Q: The target is an SMP-30/gluconolactonase/LRE family protein from Pseudomonadota, possibly just one domain of it. The binder is a 66-residue minibinder.
Target sequence: VGALYRYSAGQREPLAAQLNDLIVPNGLAFSPDGRTMYLSDSHPSVQAIWAFDYDIDSGTPHNRRLFVDMRQHPGRPDGAAVDSEGGYWICANDAGLIHRFSPDGRLDRSLAVPVLKPSMCAFGGRDLDTLFVTSIRPAGDLSDQPLAGGVFALQPGVKGLEETFFNN
Starting binder sequence: HNIIFLIMFTDSEGGIRVRIMGMSPMDEEDLETLKEMIEEAFKDDEEKREKALEAAEKLFELNKAQ

Computed backbone of the complex, before any changes:
Amino acid sequence: VGALYRYSAGQREPLAAQLNDLIVPNGLAFSPDGRTMYLSDSHPSVQAIWAFDYDIDSGTPHNRRLFVDMRQHPGRPDGAAVDSEGGYWICANDAGLIHRFSPDGRLDRSLAVPVLKPSMCAFGGRDLDTLFVTSIRPAGDLSDQPLAGGVFALQPGVKGLEETFFNN
Amino acid sequence: HNIIFLIMFTDSEGGIRVRIMGMSPMDEEDLETLKEMIEEAFKDDEEKREKALEAAEKLFELNKAQ
Repeated sequence: VGALYRYSAGQREPLAAQLNDLIVPNGLAFSPDGRTMYLSDSHPSVQAIWAFDYDIDSGTPHNRRLFVDMRQHPGRPDGAAVDSEGGYWICANDAGLIHRFSPDGRLDRSLAVPVLKPSMCAFGGRDLDTLFVTSIRPAGDLSDQPLAGGVFALQPGVKGLEETFFNN
Repeated sequence: HNIIFLIMFTDSEGGIRVRIMGMSPMDEEDLETLKEMIEEAFKDDEEKREKALEAAEKLFELNKAQ
């Protein structure tokens, strides 16, 4: 069972789940103007990316809607990042791909990585023009993906937005 | 306005995973308040509490390095 929590500076109310009907939430990212929040759930029973209208002043998402049905595309949704054109990039775990979805939810590009399990991605580099991708190193025989667990640098052809992540 | 989102879930191996994102850098007062909120919210779940506290402290250190 998963949840999304929000803390606002100066808050006196107890910390409470803002979304508590999640199972494996991931892929949190915001549109360039900050008015759309994206969130995925990679649990086999869900496999979806949602979009929310986001109230910048209150930090409150609302009007949840299906952005992408990931059952229609290879891979399971994992970490994500939004680029400066509003494209939503998401690691397609188990497919060895990073998908880009346009703001209207259309898949318009996929980039390959030399491993099956890309896990997180983020824009970086001098001009935020490099997409860095981390990966999972699974147990067992890795002769078909010797670079599993590696970090890859891709050139997506678009600049990103700066974000901060922490994953345990 | 400084807003922090925290995503928490149980992974396939039963472990607690926490991801945290801040919309702007937090100062020490924000960190201490957030930690108090975490302590109270997860007072009955040691693993959730410890993972959330660790995530908050690491976000603060990352913000400070910027």
How does the starting design sit?

A: Strand 1 of the binder lies along the target's first strand. The backbones of binder Ile4, Leu6 and Met8 hydrogen-bond with those of target Tyr7, Tyr5 and Ala3, while binder Phe5 sits among target Leu4, Arg6, Leu28, Phe30 and Tyr54. Strand 2 lays Met21 and Met23 on the target's greasy patch around Phe30, and helix 1 covers target Tyr7 and Leu15. Helix 2 makes little contact. All of this is modelled: the structures and the binding effects alike are computed, not measured, so take each effect as a prediction. The starting design is the first parent sequence, and a mutant replaces it only if predicted to bind better.

Q: Briefly: p.Ile20Leu/p.Thr33Leu and binding? In the parent sequence, Ile20 on strand 2 only grazes target Phe166, and Thr33 on helix 1 rests on target Tyr7.

A: Predicted to impair it, plainly but not drastically, so the parent sequence stays. In the model, Leu20 gains a backbone hydrogen bond with target Asn167, and Leu33 touches target Gly10 as well as Tyr7. Contacts are added rather than lost, so they do not explain the result.

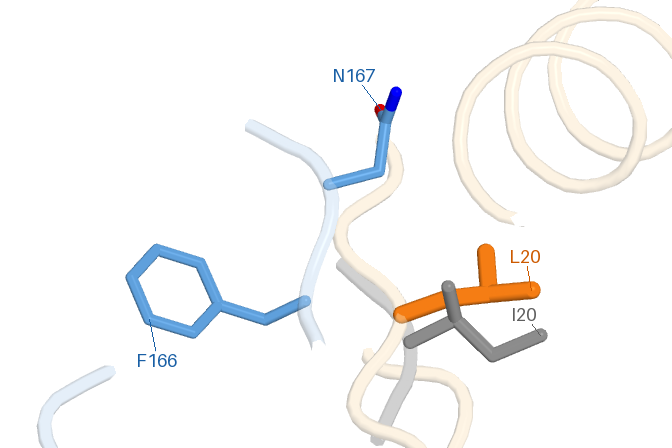
Close-up of p.Ile20Leu with target Phe166 and Asn167; the old side chain is gray, the new one orange and the target's residues blue. In every panel, a dashed line is a polar contact in that particular model; only those that persist from model to model count as bonds in the text.

Q: Characterise the effect of p.Arg17Tyr/p.Leu62Ala on binding to the target. Arg17 is on strand 2 and Leu62 on helix 2, and neither has a steady target contact.

A: Unfavourable: binding is predicted to suffer badly, and the parent sequence stays. The model no longer settles on one way of docking this mutant, so there are no new contacts to read. Alanine removes much of leucine's greasy bulk, which may matter even without a direct contact, but the two edits cannot be separated.

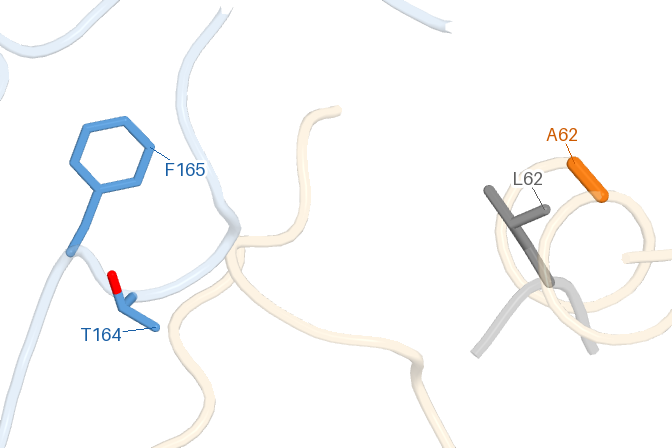
Close-up of p.Leu62Ala with target Thr164 and Phe165.

Q: Would swapping the parent sequence for p.Phe5Tyr/p.Leu34Ala improve the predicted binding? Phe5, on strand 1, sits among target Leu4, Arg6, Leu28, Phe30 and Tyr54. Leu34, on helix 1, leans on target Tyr7.

A: No, a large predicted setback; the parent sequence stays. The docking becomes uncertain, so the fate of either side chain is unknown. Tyrosine brings a polar hydroxyl into a mostly greasy site and alanine gives up bulk beside Tyr7. Either could contribute.

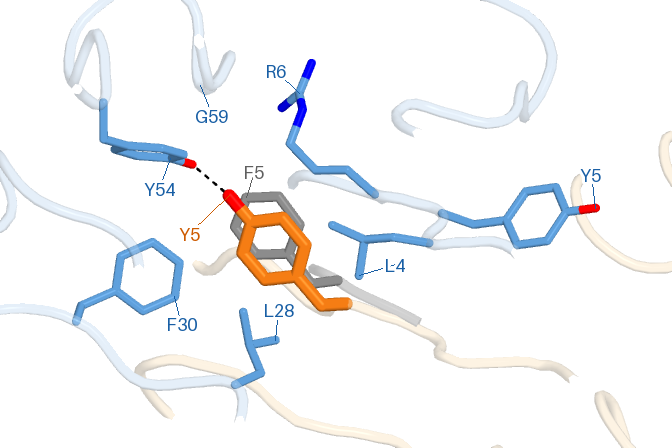
Close-up of p.Phe5Tyr with target Leu4, Tyr5, Arg6, Leu28, Phe30, Tyr54 and Gly59.

Q: Briefly: p.Met37Ile/p.Leu59His and binding? Met37 on helix 1 covers target Tyr7, Arg12 and Leu15. Leu59 on helix 2 has no steady contact.

A: Predicted to impair it strongly; the parent sequence stays. Yet Ile37 keeps all three of Met37's contacts, and His59 touches nothing steadily. Elsewhere, binder Phe42 gains target Leu15 while binder Met21 loses target Phe30. Those small shifts hardly account for so large a drop.

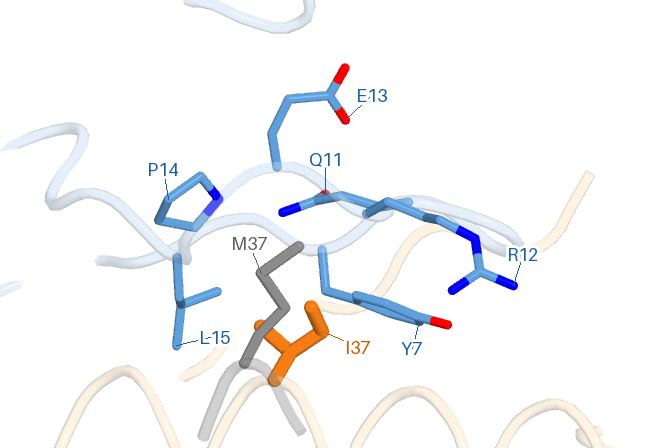
Close-up of p.Met37Ile with target Tyr7, Gln11, Arg12, Glu13, Pro14 and Leu15.

Q: Characterise the effect of p.Met21Arg/p.Ala55Asp on binding to the target. Met21, on strand 2, packs against target Leu28, Phe30 and Phe165. Ala55, on helix 2, just brushes target Asn168.

A: Unfavourable: a severe loss is predicted, and the parent sequence is kept. No dependable placement of the mutant emerges. The likeliest reason is that arginine puts a positive charge where methionine met three greasy side chains, though the new aspartate may also play a part.

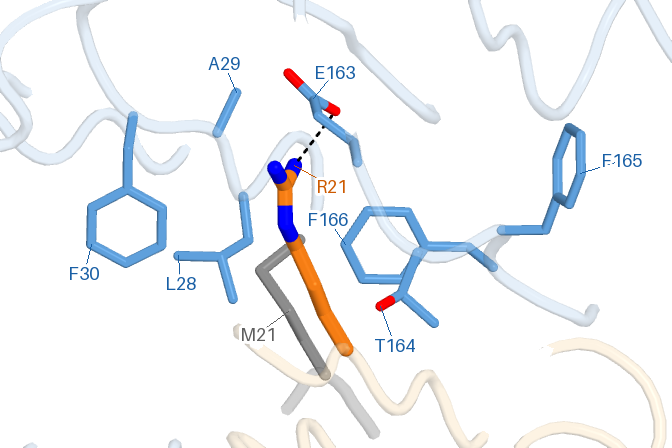
Close-up of p.Met21Arg with target Leu28, Ala29, Phe30, Glu163, Thr164, Phe165 and Phe166.

Q: Would swapping the parent sequence for p.Leu6Gln/p.Lys58Glu improve the predicted binding? Leu6 on strand 1 packs on target Tyr5 and shares a backbone hydrogen bond with it. Lys58 on helix 2 grazes target Asn168.

A: No, a plain predicted setback, and the parent sequence stays. The binder shifts on the target. Gln6 now hydrogen-bonds to target Gln18, Tyr54 and the backbone of Gly59, and packs on Leu4, Phe30 and Tyr54. Meanwhile the backbone bonds from binder Ile4 to target Tyr7 and from binder Asn2 to target Ala9 are lost. Perhaps the polar side chain's new bonds do not repay the disturbed strand pairing. Glu58 still only grazes the target.

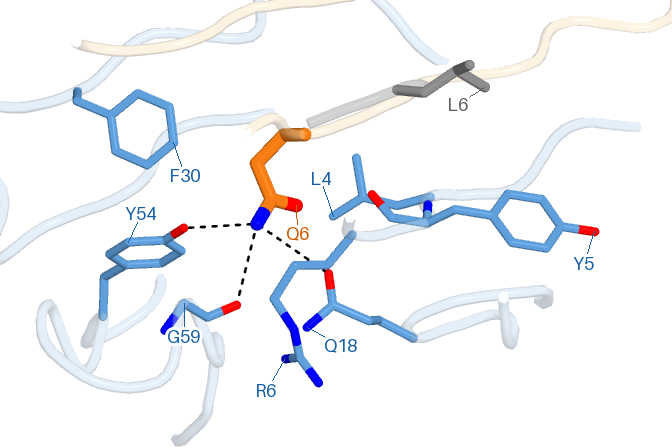
Close-up of p.Leu6Gln, with the old binder laid onto the new pose, and target Leu4, Tyr5, Arg6, Gln18, Phe30, Tyr54 and Gly59.

Q: Briefly: p.Glu54Pro/p.Leu59Phe and binding? Both residues are on helix 2. Glu54 lightly touches target Asn168, and Leu59 has no steady contact.

A: Predicted to impair it, to a plain degree; the parent sequence stays. Phe59 does reach target Phe165 and Asn167, and binder Asp30 gains a hydrogen bond to target Tyr7, while Pro54 touches nothing steadily. Proline often disturbs helices, which may outweigh the added contacts.

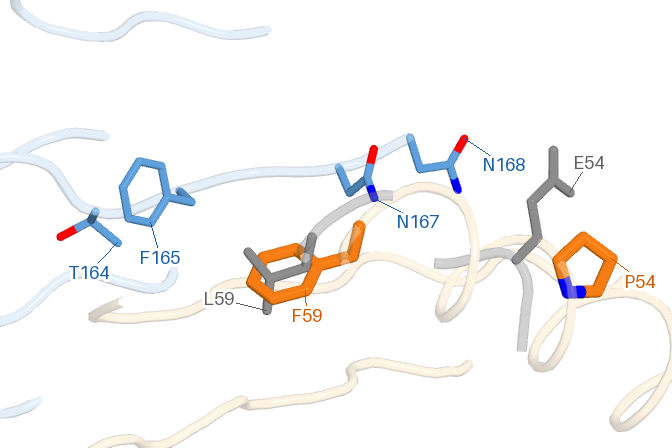
Close-up of p.Glu54Pro/p.Leu59Phe with target Thr164, Phe165, Asn167 and Asn168.

Q: Characterise the effect of p.Phe5Val/p.Ile7Ser on binding to the target. Phe5 has the same five target neighbours as before, and Ile7, also on strand 1, packs on target Pro25 and Leu28.

A: Unfavourable: binding is predicted to suffer heavily, and the parent sequence stays. The model cannot place this mutant reliably. Valine is much smaller than phenylalanine and serine is polar where isoleucine was greasy, so the strand probably loses much of its hydrophobic grip. How the loss divides between them is unknown.

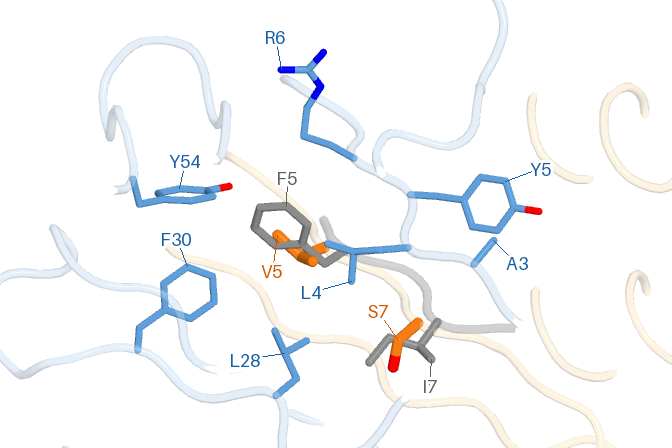
Close-up of p.Phe5Val/p.Ile7Ser with target Ala3, Leu4, Tyr5, Arg6, Leu28, Phe30 and Tyr54.

Q: Would swapping the parent sequence for p.Leu34Glu/p.Lys58Ala improve the predicted binding? Leu34 on helix 1 packs on target Tyr7, and Lys58 on helix 2 skims target Asn168.

A: No, a large predicted setback; the parent sequence stays. Again no trustworthy docking results. Glutamate places a negative charge where a greasy side chain met the ring of Tyr7, a plausible cause, but the loss of Lys58 cannot be ruled out.

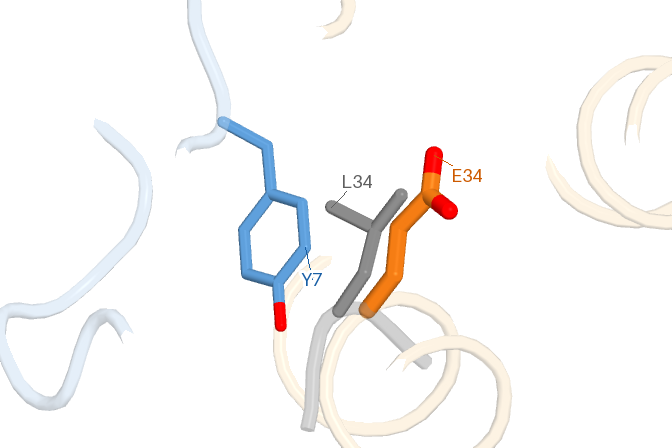
Close-up of p.Leu34Glu with target Tyr7.

Q: Briefly: p.Arg19Lys/p.Phe42Ile and binding? Arg19 on strand 2 hydrogen-bonds to target Asn26. Phe42 on helix 1 packs on target Tyr5.

A: Predicted to impair it severely; the parent sequence stays. The mutant's position on the target is left unresolved. Lysine keeps the positive charge but offers fewer hydrogen bonds than arginine, and isoleucine lacks the aromatic ring that met Tyr5. Either change might weaken the fit.

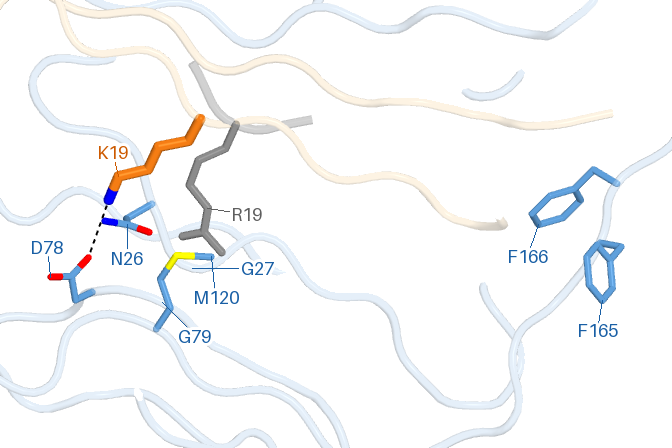
Close-up of p.Arg19Lys with target Asn26, Gly27, Asp78, Gly79, Met120, Phe165 and Phe166.

Q: Characterise the effect of p.Asp30Glu/p.Leu59Ile on binding to the target. Asp30 on helix 1 lightly touches target Tyr7 and Ala9, and Leu59 on helix 2 has no steady contact.

A: Unfavourable: a plain loss is predicted, and the parent sequence stays. Glu30 keeps the same light touches, and Ile59 still lacks a steady partner. The contacts give no explanation.

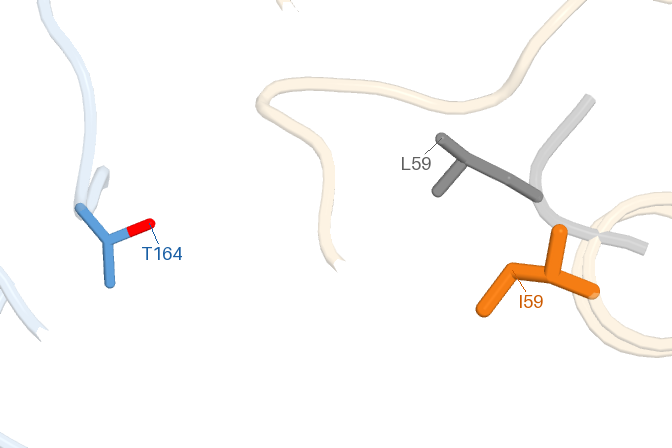
Close-up of p.Leu59Ile with target Thr164.

Q: Would swapping the parent sequence for p.Asn2Leu/p.Ala41Lys improve the predicted binding? Asn2, in the loop before strand 1, has a backbone hydrogen bond with target Ala9. Ala41 on helix 1 packs on target Leu15.

A: Yes, a large predicted improvement, so both edits are carried forward. Leu2 keeps the backbone bond and now packs on Ala9 too. Lys41 packs on target Tyr5 and Leu15, and its side chain hydrogen-bonds to Leu15's backbone. Binder Arg19 also trades its hydrogen bond to target Asn26 for one to Asn168. Extra greasy contact at 2 and a longer, polar-tipped side chain at 41 probably both suit their surroundings, but their shares are unknown.

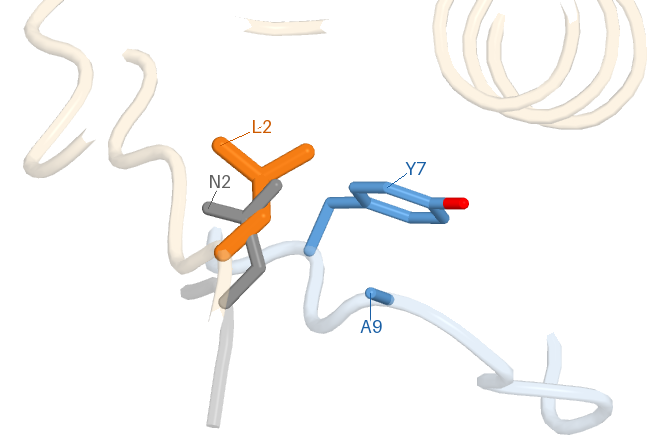
Close-up of p.Asn2Leu with target Tyr7 and Ala9.

Q: Briefly: p.Ile3Val/p.Leu59Ile and binding? Ile3 on strand 1 packs on target Arg6. In the new parent sequence, Leu59 on helix 2 packs on target Phe165.

A: Predicted to impair it strongly; the parent sequence stays. Val3 still meets Arg6, but Ile59 touches target Thr164 instead of Phe165. Binder Arg19 loses its bond to target Asn168, and binder Ile20 its backbone bond with Asn167, although binder Arg17 and Val18 pick up bonds to Asn168. The smaller valine and the loss of greasy contact with Phe165 may both cost something.

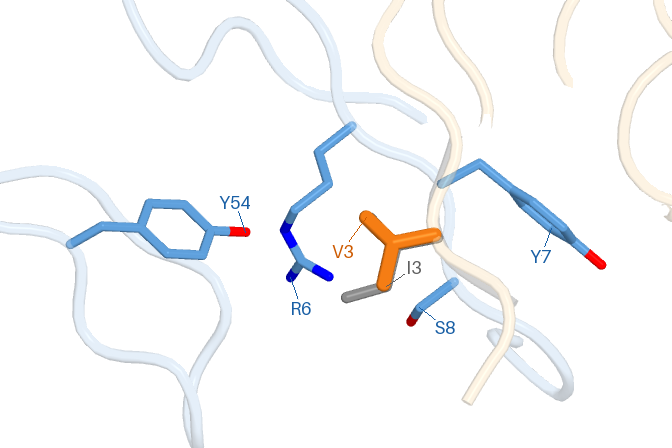
Close-up of p.Ile3Val with target Arg6, Tyr7, Ser8 and Tyr54.

Q: Characterise the effect of p.Lys58Glu/p.Leu59Gln on binding to the target. On helix 2, Lys58 packs on target Asn167 and Leu59 on target Phe165.

A: Unfavourable: binding is predicted to drop sharply, and the parent sequence stays. Glu58 has no steady contact, and Gln59 merely grazes Phe166, Asn167 and Asn168. Binder Arg19 also gives up target Asn168 and returns to Asn26. A polar side chain is probably a poor stand-in for leucine beside Phe165, while the reversed charge at 58 may add to the harm.

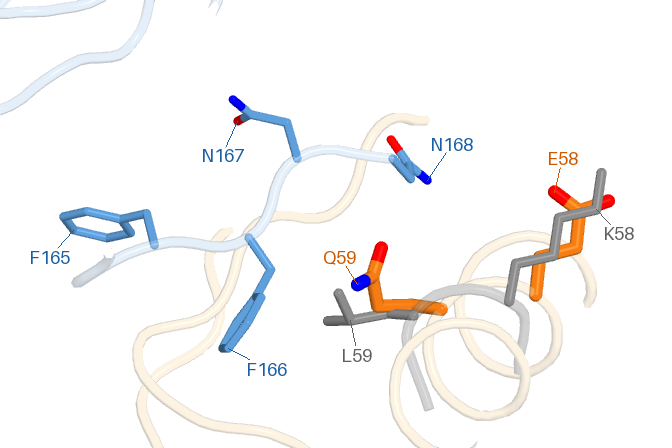
Close-up of p.Lys58Glu/p.Leu59Gln with target Phe165, Phe166, Asn167 and Asn168.

Q: Would swapping the parent sequence for p.Met23Leu/p.Ser24Gly improve the predicted binding? Met23 on strand 2 packs on target Phe30 and Thr164. Ser24, in the loop that follows, grazes target Phe165.

A: Yes, a plain predicted improvement, and both edits are kept. Leu23 holds on to Phe30 but leaves Thr164, and Gly24 has no steady contact. The model even drops backbone hydrogen bonds from binder Gly22 to target Phe165 and from binder Ala55 to target Asn167. The contacts therefore do not explain the gain.

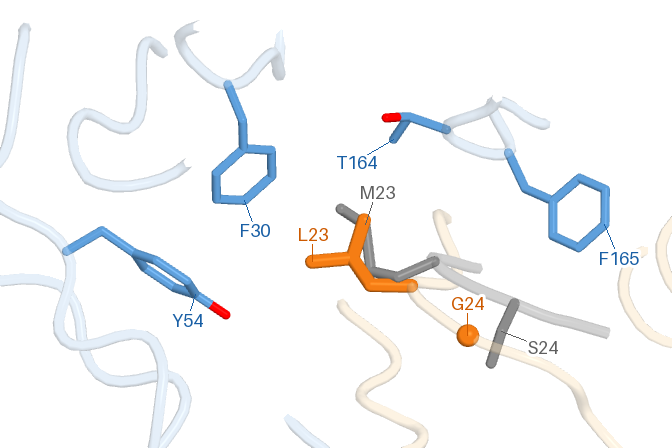
Close-up of p.Met23Leu/p.Ser24Gly with target Phe30, Tyr54, Thr164 and Phe165.

Q: Briefly: p.His1Gln/p.Met37Leu and binding? His1, at the start of the chain, has no steady contact. Met37 on helix 1 packs on target Tyr7, Gln11, Arg12 and Leu15.

A: Predicted to improve it, plainly, so both edits join the parent sequence. Leu37 keeps Tyr7, Gln11 and Leu15 while releasing Arg12, and Gln1 just brushes target Ala9. The backbone bond between binder Gly22 and target Phe165 returns, and binder Asp30 hydrogen-bonds to target Tyr7. Leucine keeps position 37 greasy against Tyr7 and Leu15, which may help, but the pair was judged together.

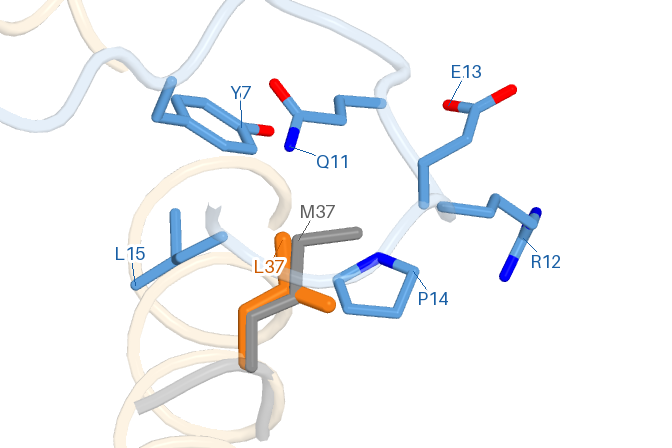
Close-up of p.Met37Leu with target Tyr7, Gln11, Arg12, Glu13, Pro14 and Leu15.

Q: Characterise the effect of p.Met8Leu/p.Gly24Ile on binding to the target. Met8 on strand 1 shares a backbone hydrogen bond with target Ala3. Gly24, in the loop after strand 2, skims target Glu163 and Phe165.

A: Unfavourable: a plain loss is predicted, and the parent sequence stays. Leu8 keeps the backbone bond and adds contact with target Tyr5, but Ile24 finds no steady partner. Binder Arg19 loses target Phe166, and binder Leu62 loses Asn167. A bulky greasy residue without a partner at 24 may be the problem, though this is uncertain.

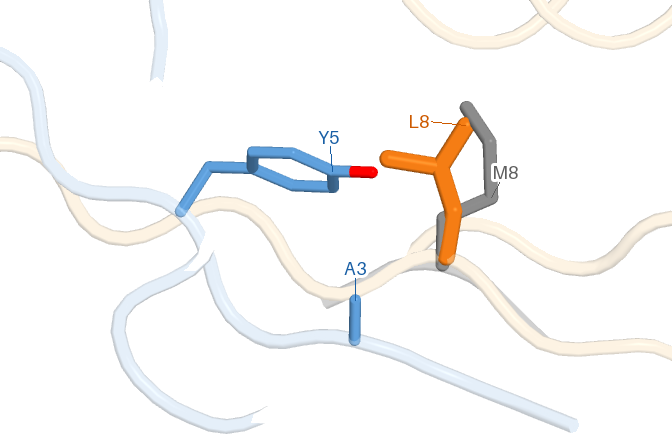
Close-up of p.Met8Leu with target Ala3 and Tyr5.

Q: Would swapping the parent sequence for p.Phe5Trp/p.Phe9Tyr improve the predicted binding? Both are on strand 1. Phe5 sits among target Leu4, Arg6, Leu28, Phe30 and Tyr54, and Phe9 packs on target Val24 and Pro25.

A: No, it is predicted to be a lateral change, so the parent sequence stays. Trp5 keeps all five neighbours, adds Tyr5, Gln18 and Pro61, and hydrogen-bonds to Tyr54. Tyr9 keeps Val24 and Pro25. Binder Arg19 gains a salt bridge with target Asp78 and a bond to Asn26, but loses its bonds to Asn168 and the backbone of Pro25. Gains and losses may roughly cancel.

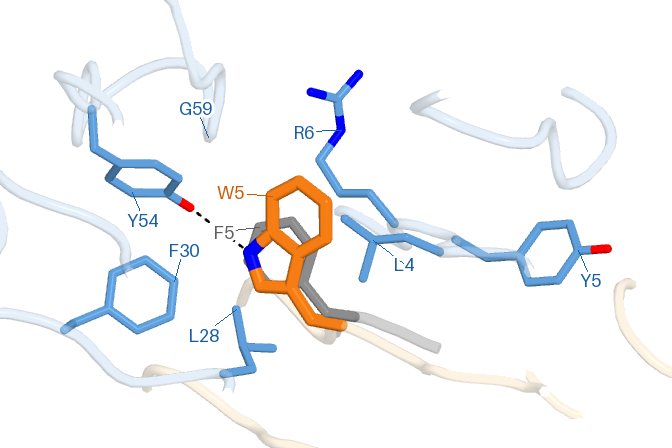
Close-up of p.Phe5Trp with target Leu4, Tyr5, Arg6, Leu28, Phe30, Tyr54 and Gly59.

Q: Which sequence is the overall best, and what does it carry?

A: It is the parent sequence as it now stands, with p.His1Gln/p.Asn2Leu/p.Met23Leu/p.Ser24Gly/p.Met37Leu/p.Ala41Lys, and it is predicted to bind far better than the starting design.
Final binder sequence: QLIIFLIMFTDSEGGIRVRIMGLGPMDEEDLETLKELIEEKFKDDEEKREKALEAAEKLFELNKAQ

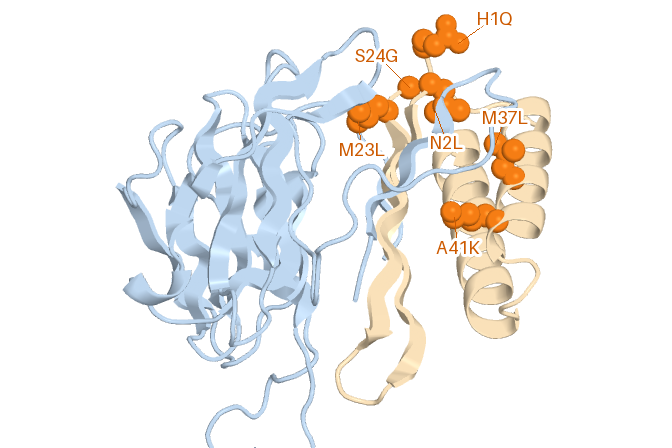
The whole final complex, with the target pale blue, the binder pale orange and the side chains that differ from the start shown as orange spheres.

Q: What does this target want from a binder?

A: The predictions favor a strand paired with target residues 3 to 9, with greasy side chains along it. Position 5 appears to need a large aromatic: tryptophan is tolerated, while tyrosine and valine each appear in mutants that fare badly. Keep 6 and 7 greasy, and give 2 a leucine.

On strand 2, position 21 should stay greasy against Leu28 and Phe30, leucine is favored at 23, and arginine at 19 looks worth keeping for its hydrogen bonds. On helix 1, use leucine at 34 and 37 to cover Tyr7, lysine at 41 to reach the backbone of Leu15, and phenylalanine at 42 against Tyr5. On helix 2, keep leucine at 59: histidine, phenylalanine, isoleucine and glutamine all appear in mutants predicted to be worse. Lysine at 58 and leucine at 62 also look safer left alone.

Avoid charge in the greasy patches, lost bulk at 5, proline in helix 2 and a bulky residue at 24. Extra contacts alone are a poor guide, since several mutants gain them and are still predicted to bind worse. Every mutant here joins two edits, so each single-position lesson remains an inference, firmest where different partners point the same way, as at 59.